Designing a minibinder against a GNAT family acetyltransferase

An exposed β-strand poses two chemical problems at once: its backbone offers hydrogen bonds that a partner must meet in register, and the side chains around it need complementary neighbours. At this site on an acetyltransferase (GNAT) family protein from Alphaproteobacteria, the N-terminal strand lies beside a helix, on a surface that mixes aromatic and aliphatic groups with glutamines and arginines. All structures and binding outcomes described here were computed by a predictive model, not measured.

Target sequence: MVGTLQITFLAGLSRKGAWRGQIEAVRVAGHRRSGGIGRQMMEWAIAQCRARGCSLVQLTTDRSRADAHRFYESLGFIGSHLGYKKSL

Starting minibinder, 79 residues: MNDDDRLLPIVFRYVIRNRRTGELLMEMLVVDLVIVKDEEERRRVVAERLAEQERYAARVRRENPGVTVDLSRSVSDFN

In the starting complex, the binder's second strand paired with target residues Val2 to Phe9 through the backbones of Glu27, Leu29, Val31 and Leu33. Binder Leu7, Val11 and Phe78 leaned on the target helix, while binder Glu23 and Leu24 reached target Arg15 and Trp19. Below, target residues are always identified as such, and all others belong to the binder. Each trial was made on the working design, the best so far, and only an improvement replaced it.

Trial 1. Asp5→Gly + Leu24→Phe left predicted affinity about where it was. Loop position 5 made no steady target contact with either residue. In another loop, Phe24 rested against target Trp19 as leucine had, suggesting that a ring could supply the same nonpolar contact. Met26 and Met28 also picked up target Thr8, to no evident benefit.

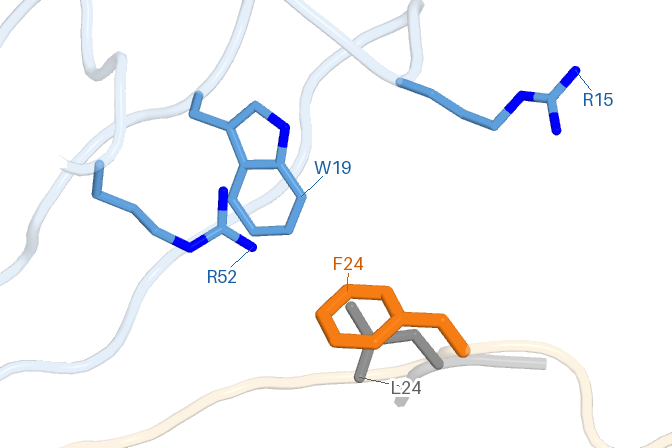
Leu24→Phe near target Arg15, Trp19 and Arg52, with the old side chain in gray, the new one in orange and target residues in blue. The close-ups each come from a single predicted structure, whose polar contacts are dashed; only those that persist from model to model count as bonds in the text.

Trial 2. Asp32→Ser was predicted to be harmless, but offered no gain. On the second strand, aspartate had lain against target Met1 and hydrogen-bonded to target Thr4, whereas serine only grazed them. Either those contacts mattered little, or a new salt bridge from Asp4 to target Arg32 compensated.

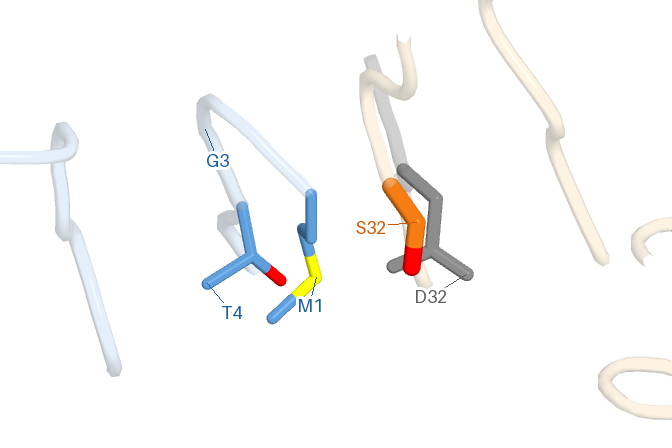
Asp32→Ser beside target Met1, Gly3 and Thr4.

Trial 3. Leu24→Tyr + Leu33→Gln underperformed the working design in silico. Tyrosine kept the contact with target Trp19. Gln33 preserved the backbone hydrogen bonds and still met target Gly3 and Met41, but no longer packed against target Val2. Placing a polar amide beside a methionine was plausibly the cost, although the two mutations were not separated.

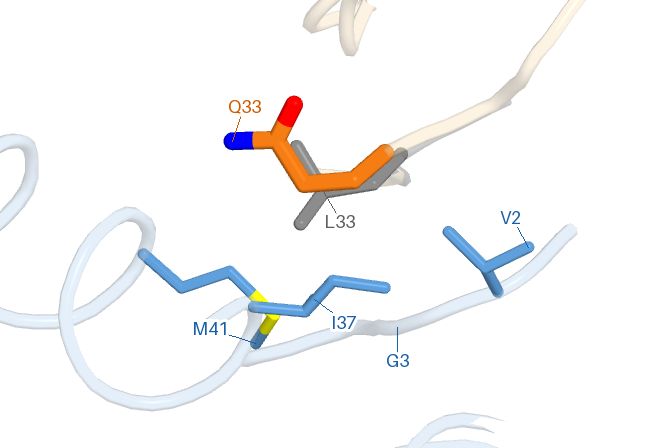
Leu33→Gln among target Val2, Gly3, Ile37 and Met41.

Trial 4. With Pro9→Gln, predicted affinity increased, and the mutation entered the working design. Proline, in the first strand, had made no steady target contact, while glutamine lay against Trp44 on the target helix. The gain may have come from covering that indole, from restoring a backbone NH to the strand, or from both.

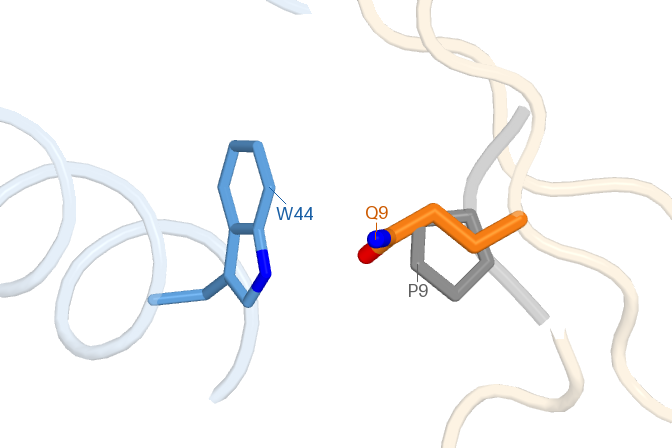
Pro9→Gln beside target Trp44.

Trial 5. Leu24→Met + Asp32→Thr was predicted to be very harmful. The binder adopted a different pose, in which Met24 had left target Trp19 and Thr32 only brushed target Thr4, Leu5 and Gln6, without aspartate's hydrogen bond. Whether these losses caused the shift or followed from it was unclear.

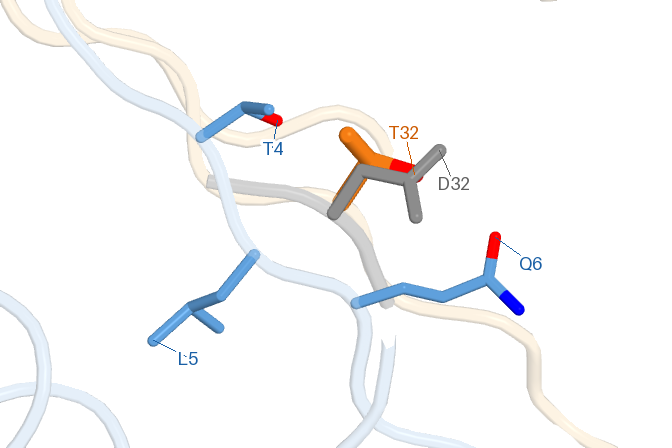
Asp32→Thr near target Thr4, Leu5 and Gln6, with the old binder laid onto the new pose.

Trial 6. After Leu29→Ile + Val30→Ala, predicted affinity decreased. Position 30 hardly engaged the target in either form. Ile29 kept its backbone pairing and its contact with target Phe9 but lost the packing against target Ile7, and Phe78 came off target Trp44. A side chain that branches nearer the backbone may have fitted this stretch of the second strand less well.

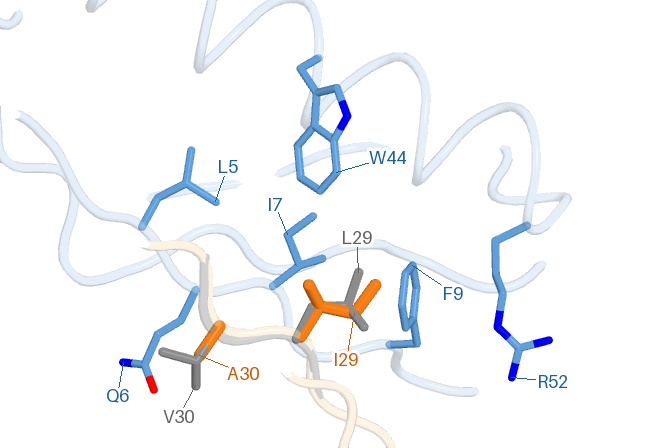
Leu29→Ile + Val30→Ala with target Leu5, Gln6, Ile7, Phe9, Trp44 and Arg52.

Trial 7. Glu27→Met + Arg49→Gln underperformed in silico. Methionine still paired with target Phe9 and lay against target Arg52, but it could not replace glutamate's salt bridge to that arginine. This seemed the likeliest cause, since Arg49, on the binder's helix, had only a glancing contact with target Met1 to lose. Asp32 and Phe78 also gave up some packing.

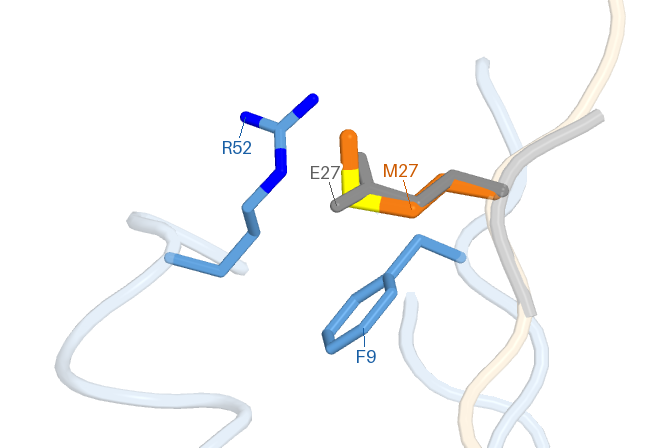
Glu27→Met beside target Phe9 and Arg52.

Trial 8. Leu29→Phe + Phe78→Ser sharply decreased predicted affinity. Phe29 retained its backbone hydrogen bond and met target Phe9, but no longer packed against target Ile7. At loop position 78, serine abandoned target Gln40 and Trp44, and Gln9 lost that tryptophan too. Uncovering the target helix probably contributed, though a poor fit of the new ring at 29 could have as well.

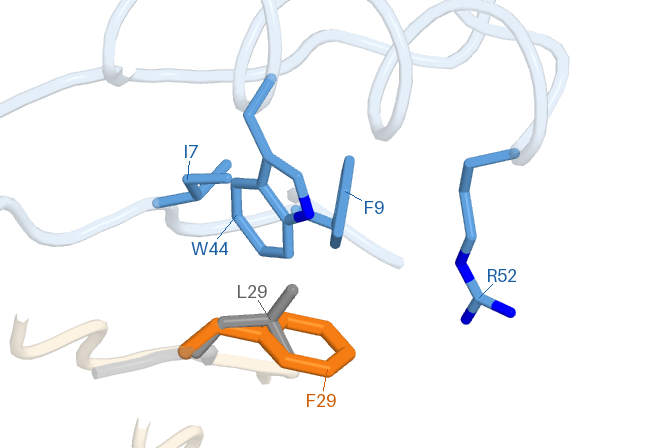
Leu29→Phe among target Ile7, Phe9, Trp44 and Arg52.

Trial 9. Gln9→Asn performed about the same in silico, so glutamine stayed. The shorter amide still reached target Trp44, suggesting that exact length was unimportant here. Asp32 slipped off target Met1 without apparent penalty.

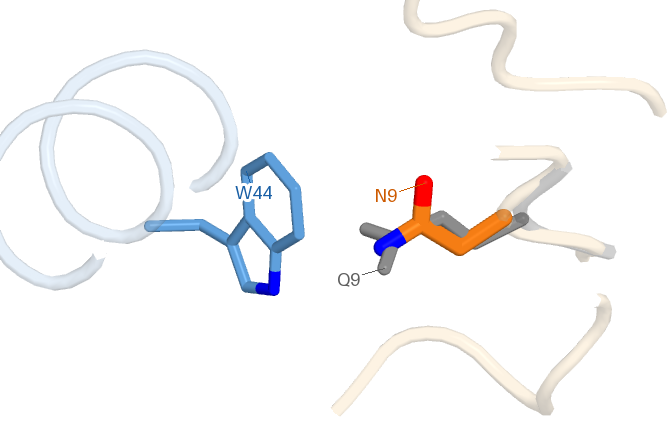
Gln9→Asn next to target Trp44.

Trial 10. Leu29→Ala + Asp32→Glu was predicted to be harmful. Alanine kept the backbone hydrogen bond, but its methyl group packed against neither target Ile7 nor target Phe9, and Phe78 lost target Trp44. Glu32 stayed on target Met1 without bonding to target Thr4. Because that bond had been dispensable in trial 2, the missing nonpolar bulk at 29 was the more likely explanation.

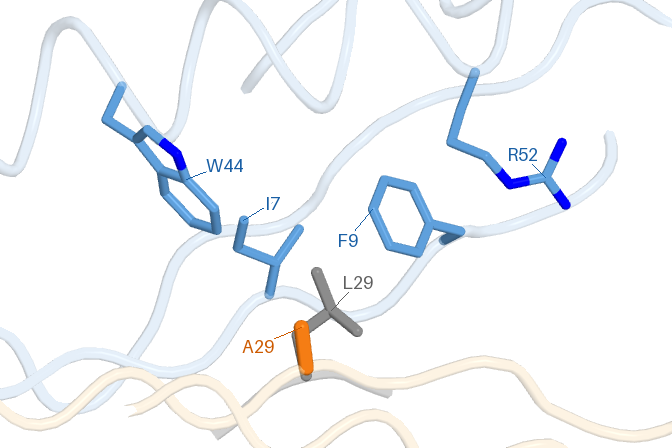
Leu29→Ala with target Ile7, Phe9, Trp44 and Arg52.

Trial 11. Glu27→Ala + Val31→Tyr underperformed by a wide margin in silico. The binder could not be placed reliably, so its new contacts could not be read. Alanine removed the charge that had paired with target Arg52, and tyrosine may have been too large for valine's place against target Leu5 and Trp44. Either could have unsettled the paired strand.

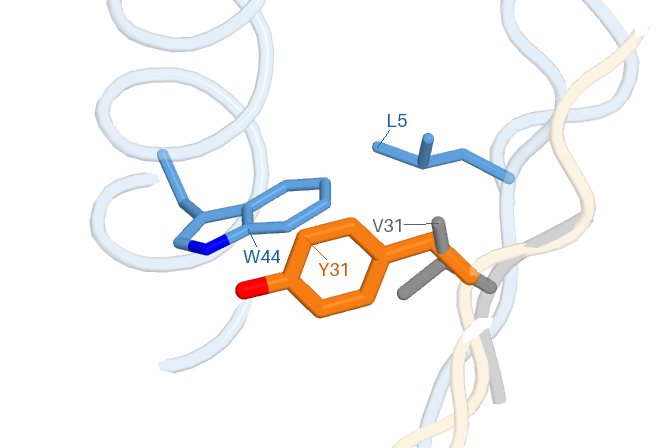
Val31→Tyr near target Leu5 and Trp44, with the variant laid onto the earlier design's pose.

Trial 12. With Leu24→Lys + Asp32→Ser, predicted affinity decreased. The pose changed, leaving Lys24 without a steady partner and Ser32 skimming target Leu5 and Gln6. Serine alone had been tolerated earlier, so suspicion fell on exchanging the nonpolar neighbour of target Trp19 for a flexible, charged chain.

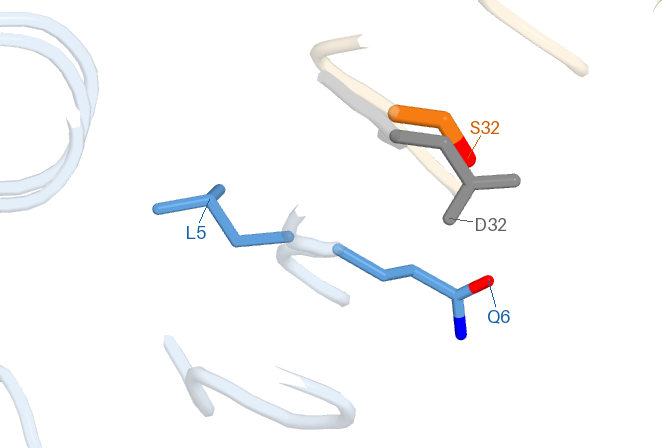
Asp32→Ser near target Leu5 and Gln6, with the old binder laid onto the new pose.

Trial 13. Val11→Met was predicted to be harmful. Both side chains reached target Trp44 from the first strand, but with methionine present, Val31 lost its packing against target Leu5. Added packing by Glu27 on target Arg52 and Phe78 on target Met41 did not compensate. Compact, strand-favouring valine may have let the neighbouring side chains settle better.

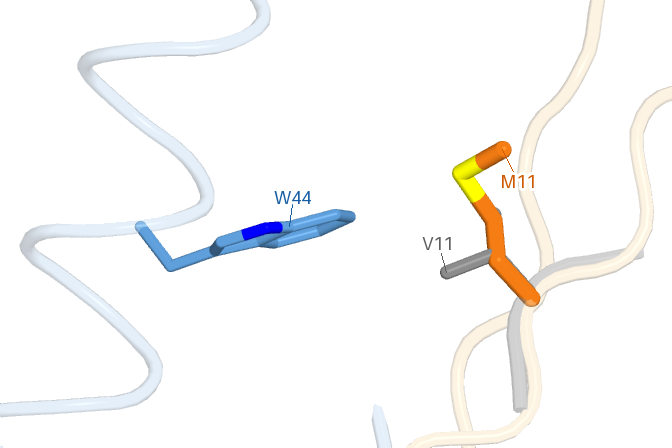
Val11→Met beside target Trp44.

Trial 14. Met28→Arg + Arg42→Ile outperformed the working design in silico, and both mutations were carried forward. Met28 had only grazed the target strand, whereas arginine lay against target Thr8. A long chain with a polar tip plausibly suited this face of the strand, which also carries target Gln6. Helix position 42 made no steady target contact before or after, but an indirect contribution could not be excluded.

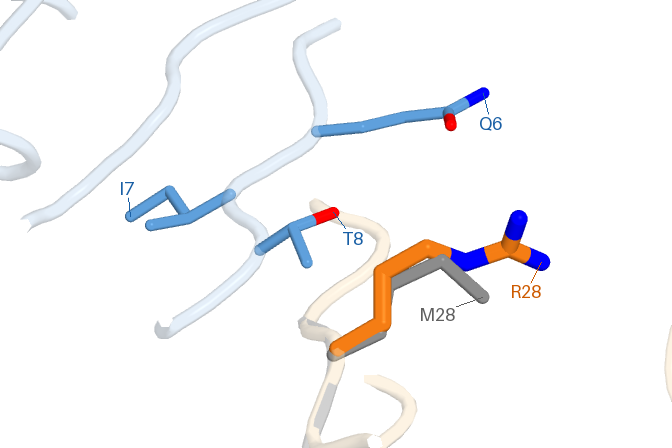
Met28→Arg alongside target Gln6, Ile7 and Thr8.

Trial 15. Leu24→Val + Asp32→Ser decreased predicted affinity. Valine lost target Trp19, and serine made only faint contact with target Gly3 and Thr4, although Phe78 gained target Met41. Given serine's neutrality in trial 2, the simplest reading was that valine was too short to reach the indole.

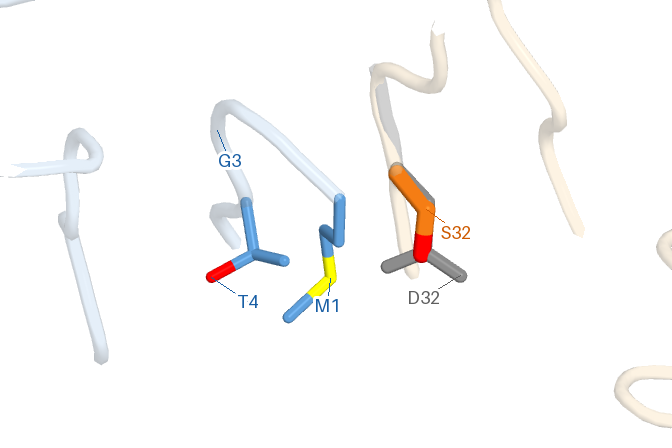
Asp32→Ser with target Met1, Gly3 and Thr4.

Trial 16. Leu29→Met + Phe78→Tyr was predicted to be severely harmful. Methionine reproduced leucine's contacts with target Ile7 and Phe9, and Arg28 gained a hydrogen bond to target Gln6. Tyr78, however, left target Trp44 and only brushed target Gln40 and Met41. The added hydroxyl may have been hard to accommodate against the helix, though a cost from the more flexible methionine remained possible.

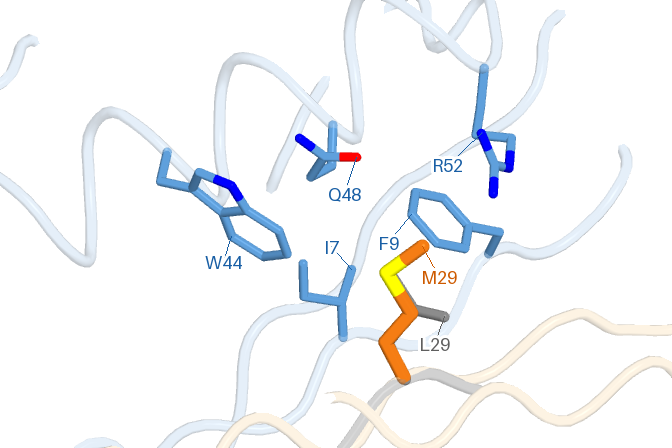
Leu29→Met among target Ile7, Phe9, Trp44, Gln48 and Arg52.

Trial 17. Leu24→Ile + Leu33→Thr underperformed in silico. Isoleucine scarcely reached target Trp19, and threonine kept the backbone pairing while losing the packing against target Gly3 and Met41. Both β-branched replacements seemed to lack leucine's fit. A hydrogen bond from Gln9 to target Trp44 and a contact from Phe78 to target Met41 did not make up the difference.

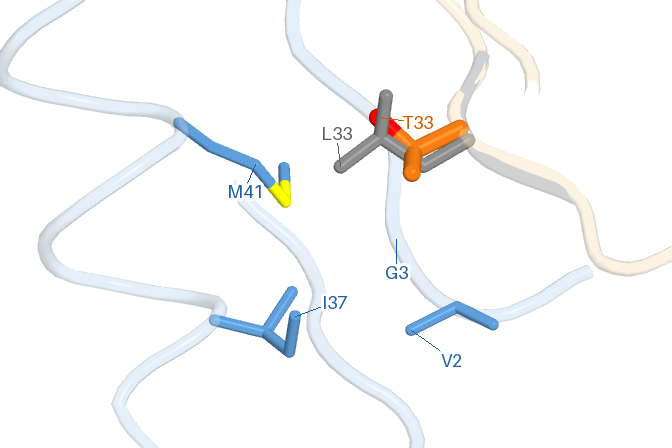
Leu33→Thr near target Val2, Gly3, Ile37 and Met41.

Trial 18. Asp32→Ser + Ile35→Pro was predicted to be helpful, and both mutations were kept. Proline lay against target Val2 as isoleucine had, while serine gave up aspartate's firmer contacts. Packing shifted elsewhere: Leu7, Glu27 and Arg28 gained target Val2, Arg52 and Gln6, respectively, while Leu29, Val34 and Phe78 lost target Ile7, Met1 and Trp44. These exchanges did not clearly explain the gain. Proline may have restrained the end of the strand, but it was never tested alone.

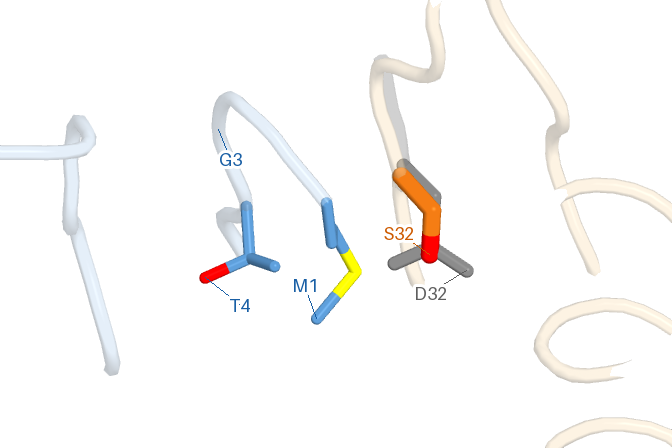
Asp32→Ser shown with target Met1, Gly3 and Thr4.

The best design overall carried Pro9→Gln + Met28→Arg + Asp32→Ser + Ile35→Pro + Arg42→Ile. It far outperformed the starting design in silico, and its interface was predicted with confidence.

Final sequence: MNDDDRLLQIVFRYVIRNRRTGELLMERLVVSLVPVKDEEEIRRVVAERLAEQERYAARVRRENPGVTVDLSRSVSDFN

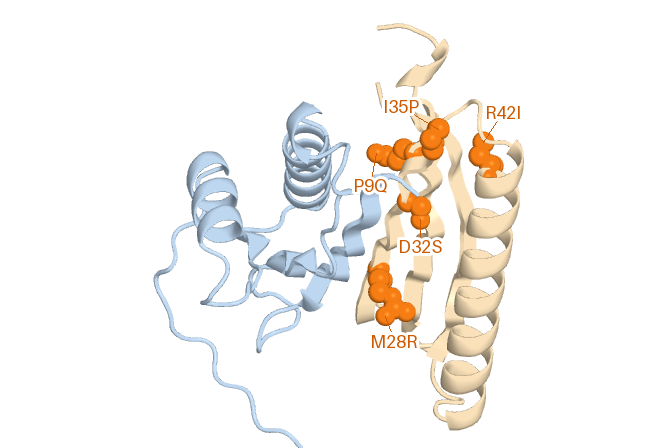
The whole final complex, with the target in pale blue, the binder in pale orange and side chains that differ from the start as orange spheres.

Against this target, the predictions favored a binder strand paired through positions 27, 29, 31 and 33, with side chains matched to each spot: glutamate at 27 for target Arg52, leucine at 29 for target Phe9, valine at 31 for target Leu5 and Trp44, and leucine at 33 for target Met41. Backbone pairing alone was not enough, since several variants kept it and still lost predicted affinity. Over the target helix, they favored compact valine at 11, phenylalanine at 78, and glutamine or asparagine in place of proline at 9. Leucine or phenylalanine at 24 served to cover target Trp19. Arginine at 28 and proline at 35 each belonged to an improved pair, while the acid at 32 was dispensable.

The predictions disfavored designs with β-branched or flexible chains at 24, polar residues at 33, no acid at 27, a reshaped side chain at 29, a large ring at 31, methionine at 11 or a hydroxyl at 78. Most of these preferences were inferred from paired mutations, and only those at 9 and 11, along with the tolerance for serine at 32, rested on single changes.